Client: What is the target, and where does the binder sit?

Consultant: The target is FlgN from Lachnospiraceae. The site is a long helical surface with a hydrophobic cluster toward one end and a mix of nonpolar and charged side chains along the rest. A 64-residue minibinder lies against it as one long helix, followed by an acidic tail.

Client: Here is the target sequence: MDNNSTYIQVMIQSLNRKIEVLEKIIGYTQEQEHVLKEEEVDLDQFGDLIDEKQKWIEQLNLLDTGFEKLFERVKEEIQLHREEYHEEIEQMQGLIKKITDLGVVLQTSELRNKVRFEQYSANKKKEIREFKMSNTSASKYYQNMANQHQGQSYFLDKKK

And here is the starting binder: MDFDFDDDDDDIIEAMEFHKETQDEIKKRMREERRYLRQKFQDVEELEKDDVFDPGDEDDDDDD

The predicted pose of the binder on its target:
């Protein structure tokens, strides 16, 4: 009883902490959206935000591992004695609903960022490809000139 | 219990199992999205960083 009550209180604390972590991740995801909306996308800032989100994702993993262990310890007790834990059960259910809602918010925000980054990346690749095609024509001409001389001179230089 | 139909929906055990599945899905999706965006981010950096020529991109340059 006392151990189970303590485990349940730690579970509630873990759910509250998870909400804080998800709110941090959502905040960084919103910063990424802002970065992608600028006329010139700051790729260093975008990369820093990816790294910041990874730190908080690792916190989610730690919280989930601990939560799952506690749940396994108390699930039979809670099921058999629901009336004793009525307030804690309702509190946990409310927190779980909040976490689920935050998960949807995060997913929607990340999908918007993915679309925006794909558009940025495609436009950038198109610009660079057009630049490369211009330079590749010149490089291919130079390469053909170099191939005419690749014989003994080239081998002597490489020592291969 | 059947009198309300809602007892199973309010079951904390079912809520916790749903929570676990949802959290596993959220984390999996976040890992996949981060990996995808990081790959796309790196692709753009490589294109901007040097004049590295991709042989596959020059296969259409026959305009000599």
């Amino acid at each position: 009883m006392d151990n189970n009550s303590t485990y349940i209180q730690v579970m509630i604390q873990s759910l509250n902490r998870k909400i804080e972590v998800l709110e941090k991740i959502i905040g960084y995801t919103q910063e990424q959206e802002h970065v992608l909306k600028e006329e010139e996308v700051d790729l260093d800032q975008f990369g820093d935000l990816i790294d910041e989100k990874q730190k908080w994702i690792e916190q989610l993993n730690l919280l989930d591992t601990g939560f799952e262990k506690l749940f396994e310890r108390v699930k039979e007790e809670i099921q058999l004695h629901r009336e004793e834990y009525h307030e804690e059960i309702e509190q946990m259910q409310g927190l779980i609903k909040k976490i689920t809602d935050l998960g949807v918010v995060l997913q929607t925000s990340e999908l918007r960022n993915k679309v925006r980054f794909e558009q940025y990346s495609a436009n950038k690749k198109k610009e660079i490809r057009e630049f490369k095609m211009s330079n590749t024509s010149a490089s291919k001409y130079y390469q053909n000139m170099a191939n005419q001389h690749q014989g003994q001179s080239y081998f002597l230089d490489k020592k291969k | 219990m059947d009198f309300d139909f809602d007892d199973d929906d309010d079951d904390i055990i079912e809520a916790m199992e749903f929570h676990k599945e949802t959290q596993d899905e959220i984390k999996k999706r976040m890992r996949e999205e981060r990996r995808y965006l990081r790959q796309k981010f790196q692709d753009v950096e490589e294109l901007e960083k040097d004049d590295v020529f991709d042989p596959g991109d020059e296969d259409d340059d026959d305009d000599d």

Consultant: All structures and binding effects here are computed rather than measured, so they may be mistaken. Each design is compared with the best one so far, called the reference.

Client: Binder Q23, midway along the helix, rests against target K18. Suppose Q23M is introduced. What happens to binding?

Consultant: It is predicted to improve greatly, and this becomes the reference. M23 keeps target K18 and adds L60 and D64. The binder shifts, bringing its F18 against target T100, its I26 against L22, and its R29 into a salt bridge with E110. A flexible nonpolar chain probably suits the surface around L60 better than an amide does.

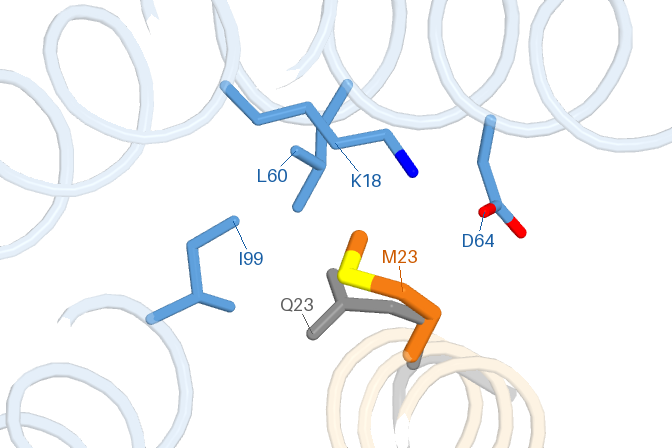
Q23M beside target K18, L60, D64 and I99, with the old side chain gray, the new one orange and target residues blue. The close-ups each come from a single predicted structure, whose polar contacts are dashed; the description keeps to bonds found in a majority of the models.

Client: Binder M16 nestles among target M11, F67, F71, M92 and I96, while E58 in the tail grazes M133. Does M16L with E58A outperform the reference?

Consultant: No, predicted performance is on par, so neither swap is kept. L16 holds target F67, F71 and I96, and A58 has no lasting contact. Binder I12 picks up M92 and binder E17 pairs with K75, perhaps offsetting leucine's shorter reach.

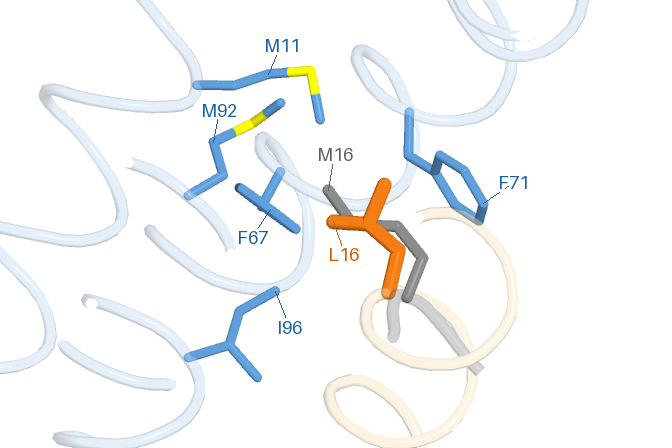
M16L among target M11, F67, F71, M92 and I96.

Client: Binder Y36 lies against target K114 and E118, hydrogen bonding to the latter. Does Y36W make the association less stable?

Consultant: No, modelled stability is about the same, and Y36 stays. Tryptophan keeps both neighbors and adds target F117 but loses the hydrogen bond, plausibly an even trade.

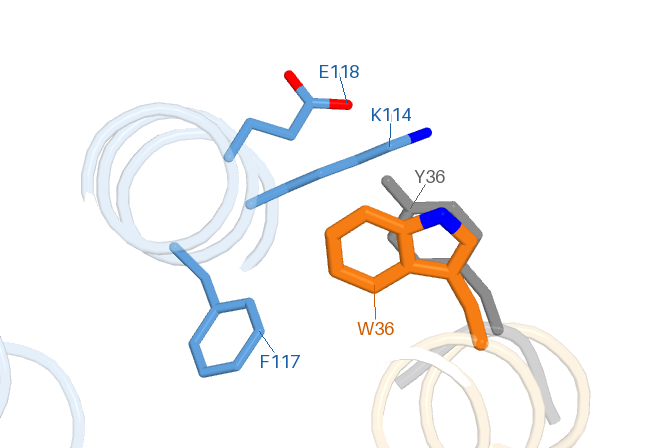
Y36W beside target K114, F117 and E118.

Client: Binder R29 touches target Q107, hydrogen bonds to the G103 backbone and pairs with E110. Binder K40 leans on F117. Is R29K with K40H predicted to be an improvement?

Consultant: No, roughly equal, so the reference stands. H40 still meets target F117, while K29 only brushes Q107 and E110. Arginine's polar links seem dispensable, at least alongside H40.

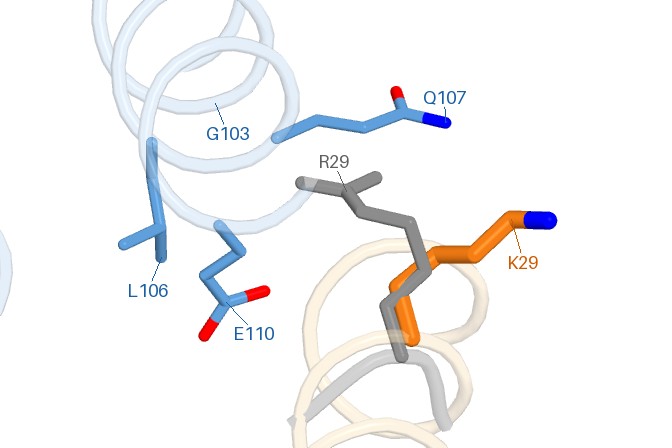
R29K near target G103, L106, Q107 and E110.

Client: Binder R38 forms a salt bridge with target D51, and binder E58 skims M133. What would R38K with E58S do to binding?

Consultant: Probably very little, and neither is adopted. Neither new residue holds a steady contact. The bridge may be worth little because water competes for exposed charges.

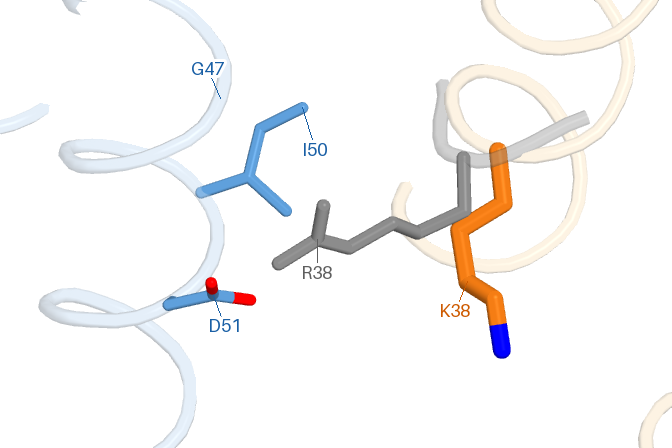
R38K near target G47, I50 and D51.

Client: Binder V44, late in the helix, touches target S121. Is it fair to say V44M beats the reference?

Consultant: No, the two are predicted to be level, and V44 remains. Methionine reaches target Y120 and K124 as well as S121, but binder M16 loses M11 and binder Y36 no longer presses against E118. Those losses may cancel the gain.

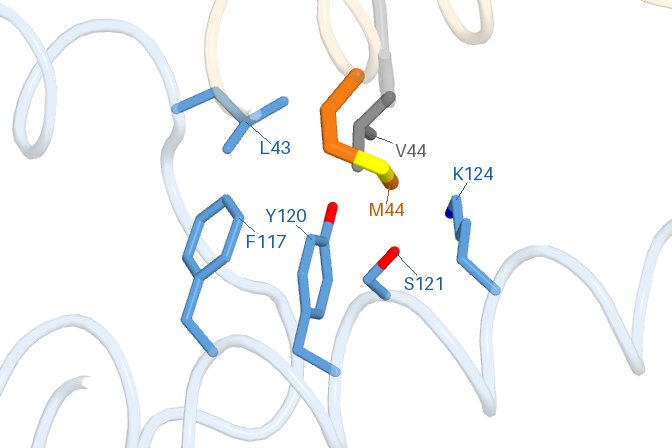
V44M with target L43, F117, Y120, S121 and K124.

Client: Binder P55 sits in the tail without a stable partner. Does P55V destabilize the complex?

Consultant: No, computed stability hardly moves, and the swap is dropped. Valine finds no partner either, which likely explains it.

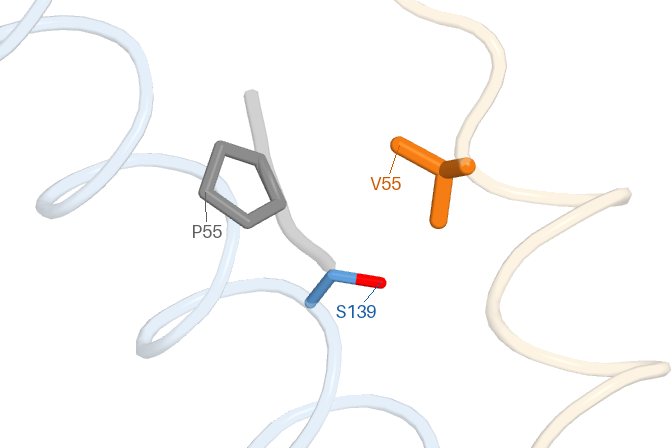
P55V near target S139, with the old binder laid onto the new pose.

Client: Binder M16 occupies the hydrophobic cluster, and binder F18 rests on target T100. Suppose M16W and F18N go in together. What happens?

Consultant: Binding would probably weaken, so the reference holds. W16 touches target F67, E68 and F71 but loses M11, M92 and I96, and N18 lets go of T100. Salt bridges from binder D9 to R82 and binder K20 to E68 also disappear. Tryptophan may be too bulky for the cluster, or the F18 ring may be missed; the paired swaps cannot separate these.

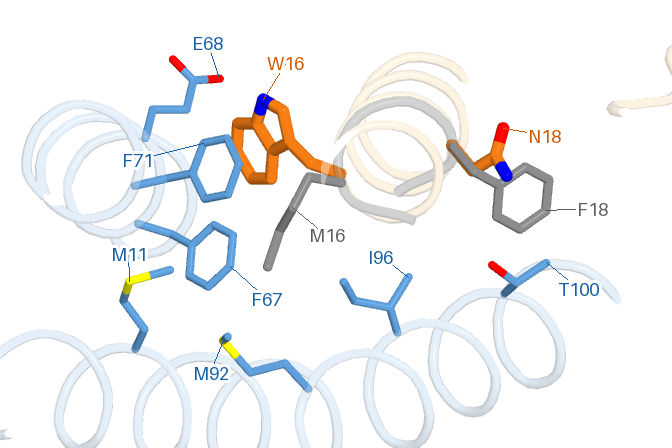
M16W and F18N with target M11, F67, E68, F71, M92, I96 and T100.

Client: Binder E48, near the helix end, pairs with target K124. Does E48M bind better than the reference?

Consultant: No, it is expected to bind comparably, and E48 is retained. Methionine gives up the salt bridge and only grazes target L43 and I128, suggesting that this charge pair contributes little.

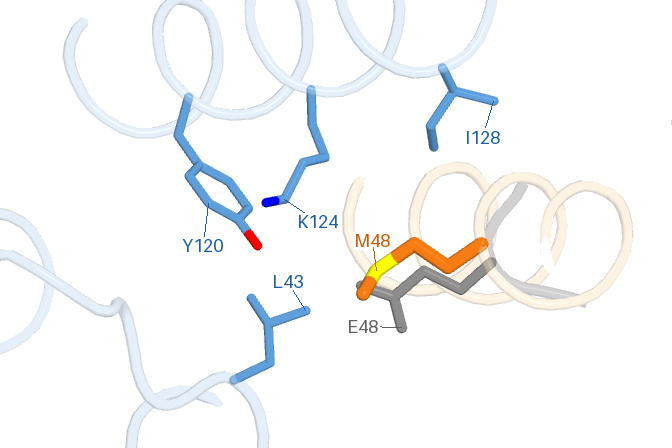
E48M near target L43, Y120, K124 and I128.

Client: Binder R34 lies against target I50 and Q54, and binder F41 against L43. Does R34Q with F41Q loosen the association?

Consultant: No, it is predicted to become more stable, and this design is the new reference. Q34 hydrogen bonds to target Q54 and the I50 backbone while touching K53 and I57. Q41 stays against L43 and hydrogen bonds to its backbone. The pose shifts, with binder T22 meeting T100 and binder V44 meeting L43. Neutral amides seem to suit the polar groups along this stretch, though neither swap can be credited alone.

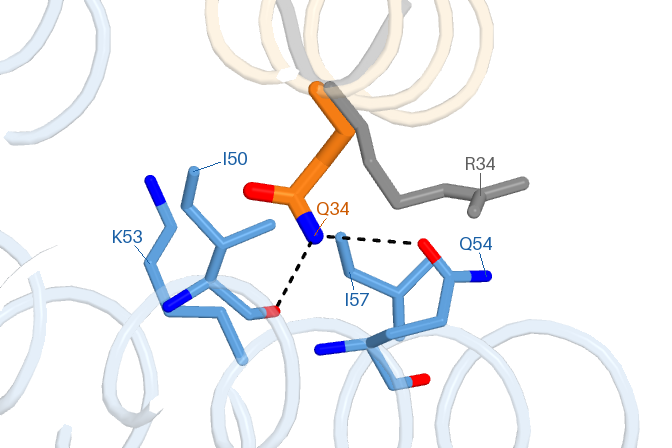
R34Q among target I50, K53, Q54 and I57.

Client: Binder K20 makes a salt bridge with target E68. Is K20L predicted to improve on that reference?

Consultant: No, it comes out about equal and is set aside. Leucine lies against target F67 and E68, so nonpolar contact may substitute for the lost charge pair.

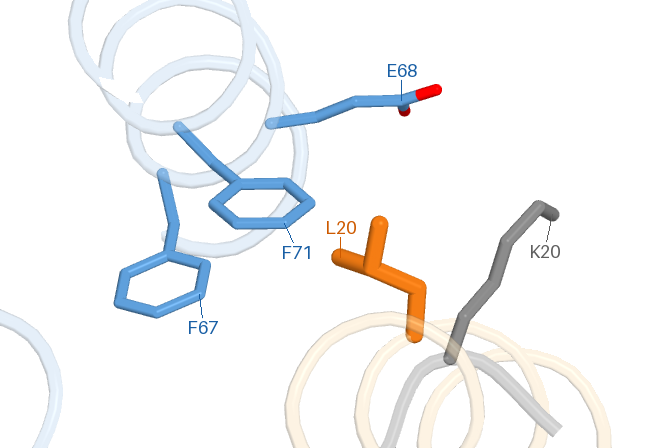
K20L beside target F67, E68 and F71.

Client: Binder M16 now contacts target F67, F71, M92 and I96, and binder Y36 still meets K114 and E118. What if M16F and Y36W are combined?

Consultant: Binding probably changes little, and neither carries forward. F16 keeps those neighbors and adds target M11, while W36 again exchanges the hydrogen bond for contact with F117. The cluster apparently has room for a phenyl ring.

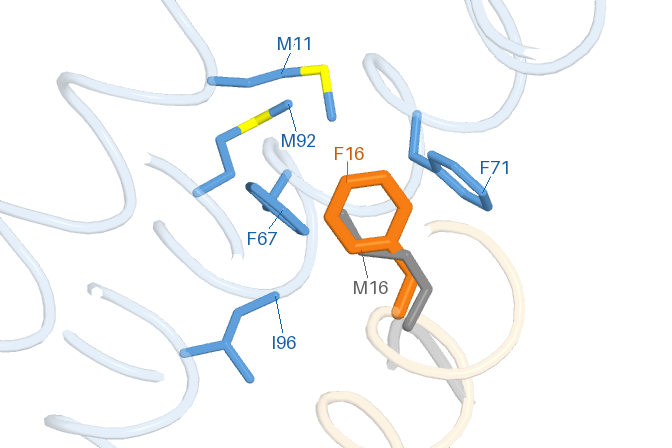
M16F among target M11, F67, F71, M92 and I96.

Client: Binder D59, in the tail, has no regular contact. Does D59Q outperform the reference?

Consultant: No, it is on par in the predictions and is left out. Glutamine also stays free of the target, so this charge seems unimportant.

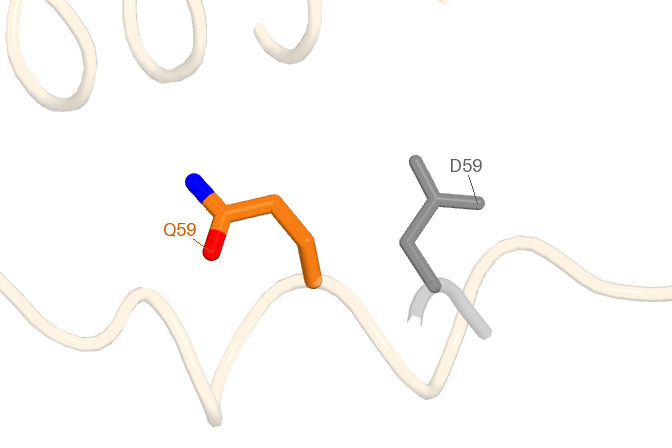
D59Q, with the old binder laid onto the new pose and no target residue close enough to draw.

Client: Binder P55 lacks a steady partner in this reference too. Does P55V make this complex less stable?

Consultant: No, expected stability is similar, and P55 stays. Valine just brushes target K132, presumably too lightly to matter.

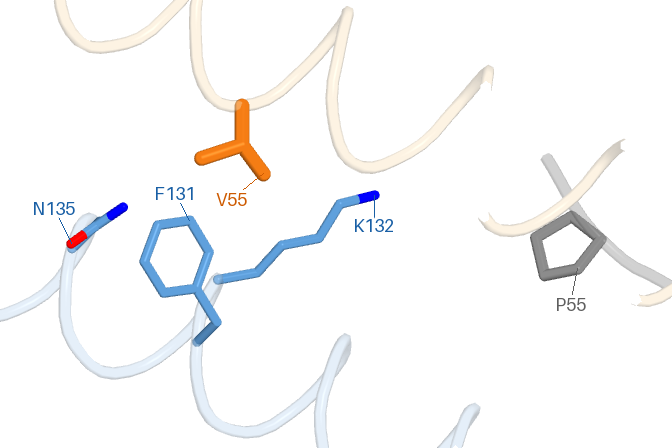
P55V near target F131, K132 and N135, with the old binder laid onto the new pose.

Client: Binder D60 and D63 are also unengaged tail residues. Is D60Q with D63E a predicted step forward?

Consultant: No, roughly equal, leaving the reference unchanged. Neither replacement settles on the target, which fits a tail lying largely outside the interface.

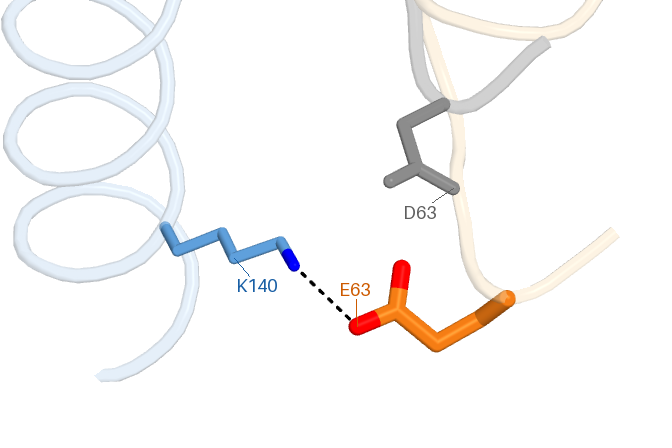
D63E near target K140, with the old binder laid onto the new pose.

Client: Binder V44 now touches target L43, F117, Y120 and S121. Suppose V44M is made in this setting. How does binding respond?

Consultant: Probably hardly at all, so valine remains. Methionine gains target K124 but gives up L43, apparently moving the contact without improving it.

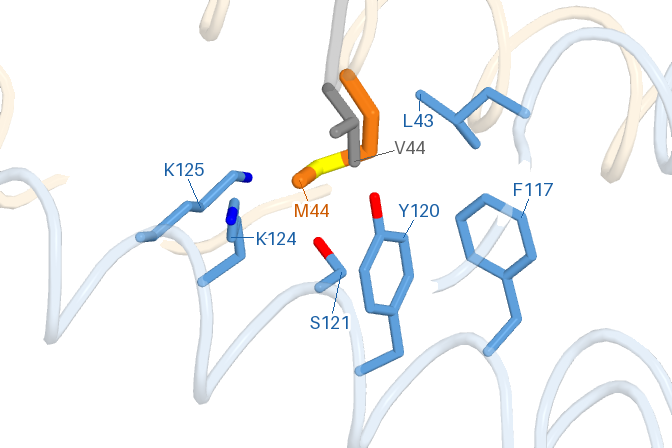
V44M with target L43, F117, Y120, S121, K124 and K125.

Client: Binder D7, early in the helix, makes no lasting contact. Would D7P surpass the reference?

Consultant: No, computed binding is comparable, and the swap is not kept. P7 also has no target partner. Proline often disrupts helices, but may be tolerated this near the beginning.

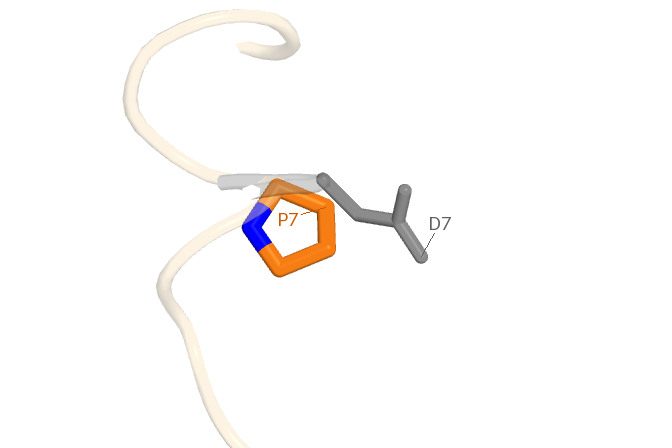
D7P, with no target residue close enough to draw.

Client: With binder V44 against target L43, F117, Y120 and S121, and binder P55 free, does V44M plus P55V weaken the association?

Consultant: No, modelled stability is much the same, and the reference stands. M44 keeps those neighbors and adds target K124, while V55 stays unengaged. Losses elsewhere, including the bridge from binder K20 to E68, may balance the addition.

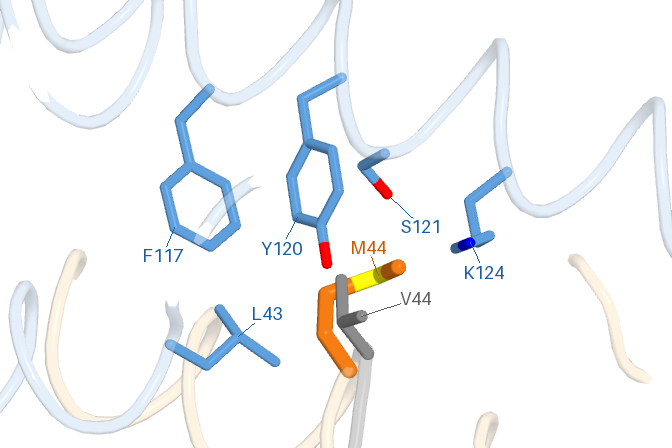
V44M among target L43, F117, Y120, S121 and K124.

Client: Binder M16 sits against target F67, F71, M92 and I96. Is M16F alone predicted to be an improvement?

Consultant: No, about equal, so M16 stays. Phenylalanine again adds target M11, while binder T22 loses T100. Methionine seems to fill the cluster adequately already.

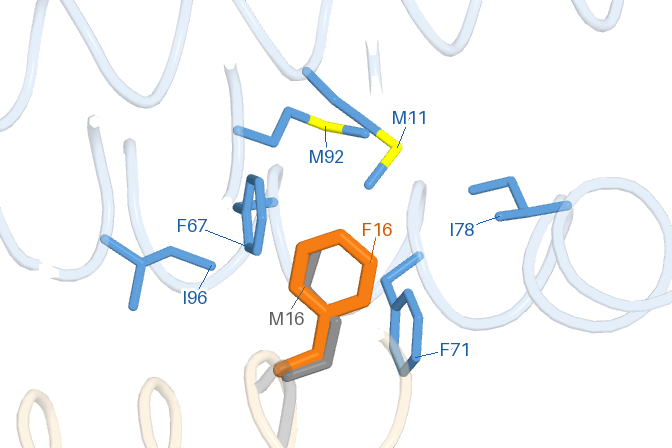
M16F among target M11, F67, F71, I78, M92 and I96.

Client: Which design is best overall?

Consultant: The one carrying Q23M, R34Q and F41Q. It is predicted to bind far better than the start, and its interface is modelled with confidence. Its sequence is: MDFDFDDDDDDIIEAMEFHKETMDEIKKRMREEQRYLRQKQQDVEELEKDDVFDPGDEDDDDDD

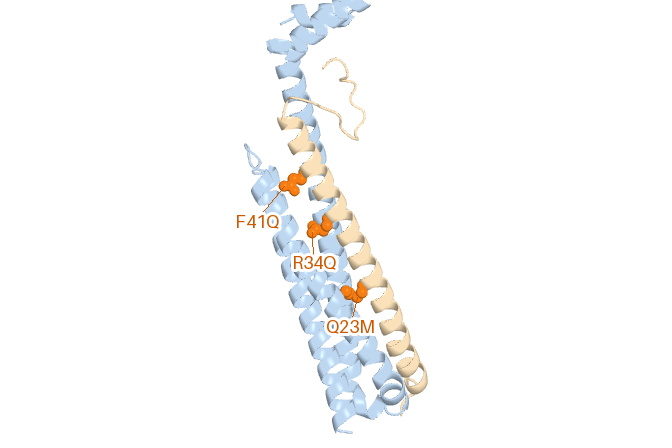
The whole final complex, with the target pale blue, the binder pale orange and side chains that differ from the start as orange spheres.

Client: What does this target want from a binder?

Consultant: The predictions favor a long helix with methionine at binder position 23, reaching target K18, L60 and D64. They also favor glutamines at 34 and 41, taken together, which hydrogen bond to the target's backbone. Position 16 suits a nonpolar side chain that fits beside target F67, F71 and I96, with methionine, leucine and phenylalanine all appearing acceptable. Binder H19, M30 and L37 also meet nonpolar target residues, though no swap tests them.

Tyrosine or tryptophan serves at binder position 36, and valine or methionine at 44, so extra contact alone need not help. The tail swaps bring no predicted gain, and the salt bridges from binder positions 20, 38 and 48 look individually expendable. The combination to avoid is tryptophan at 16 with asparagine at 18, which gives up part of the hydrophobic cluster along with the neighboring contact on target T100.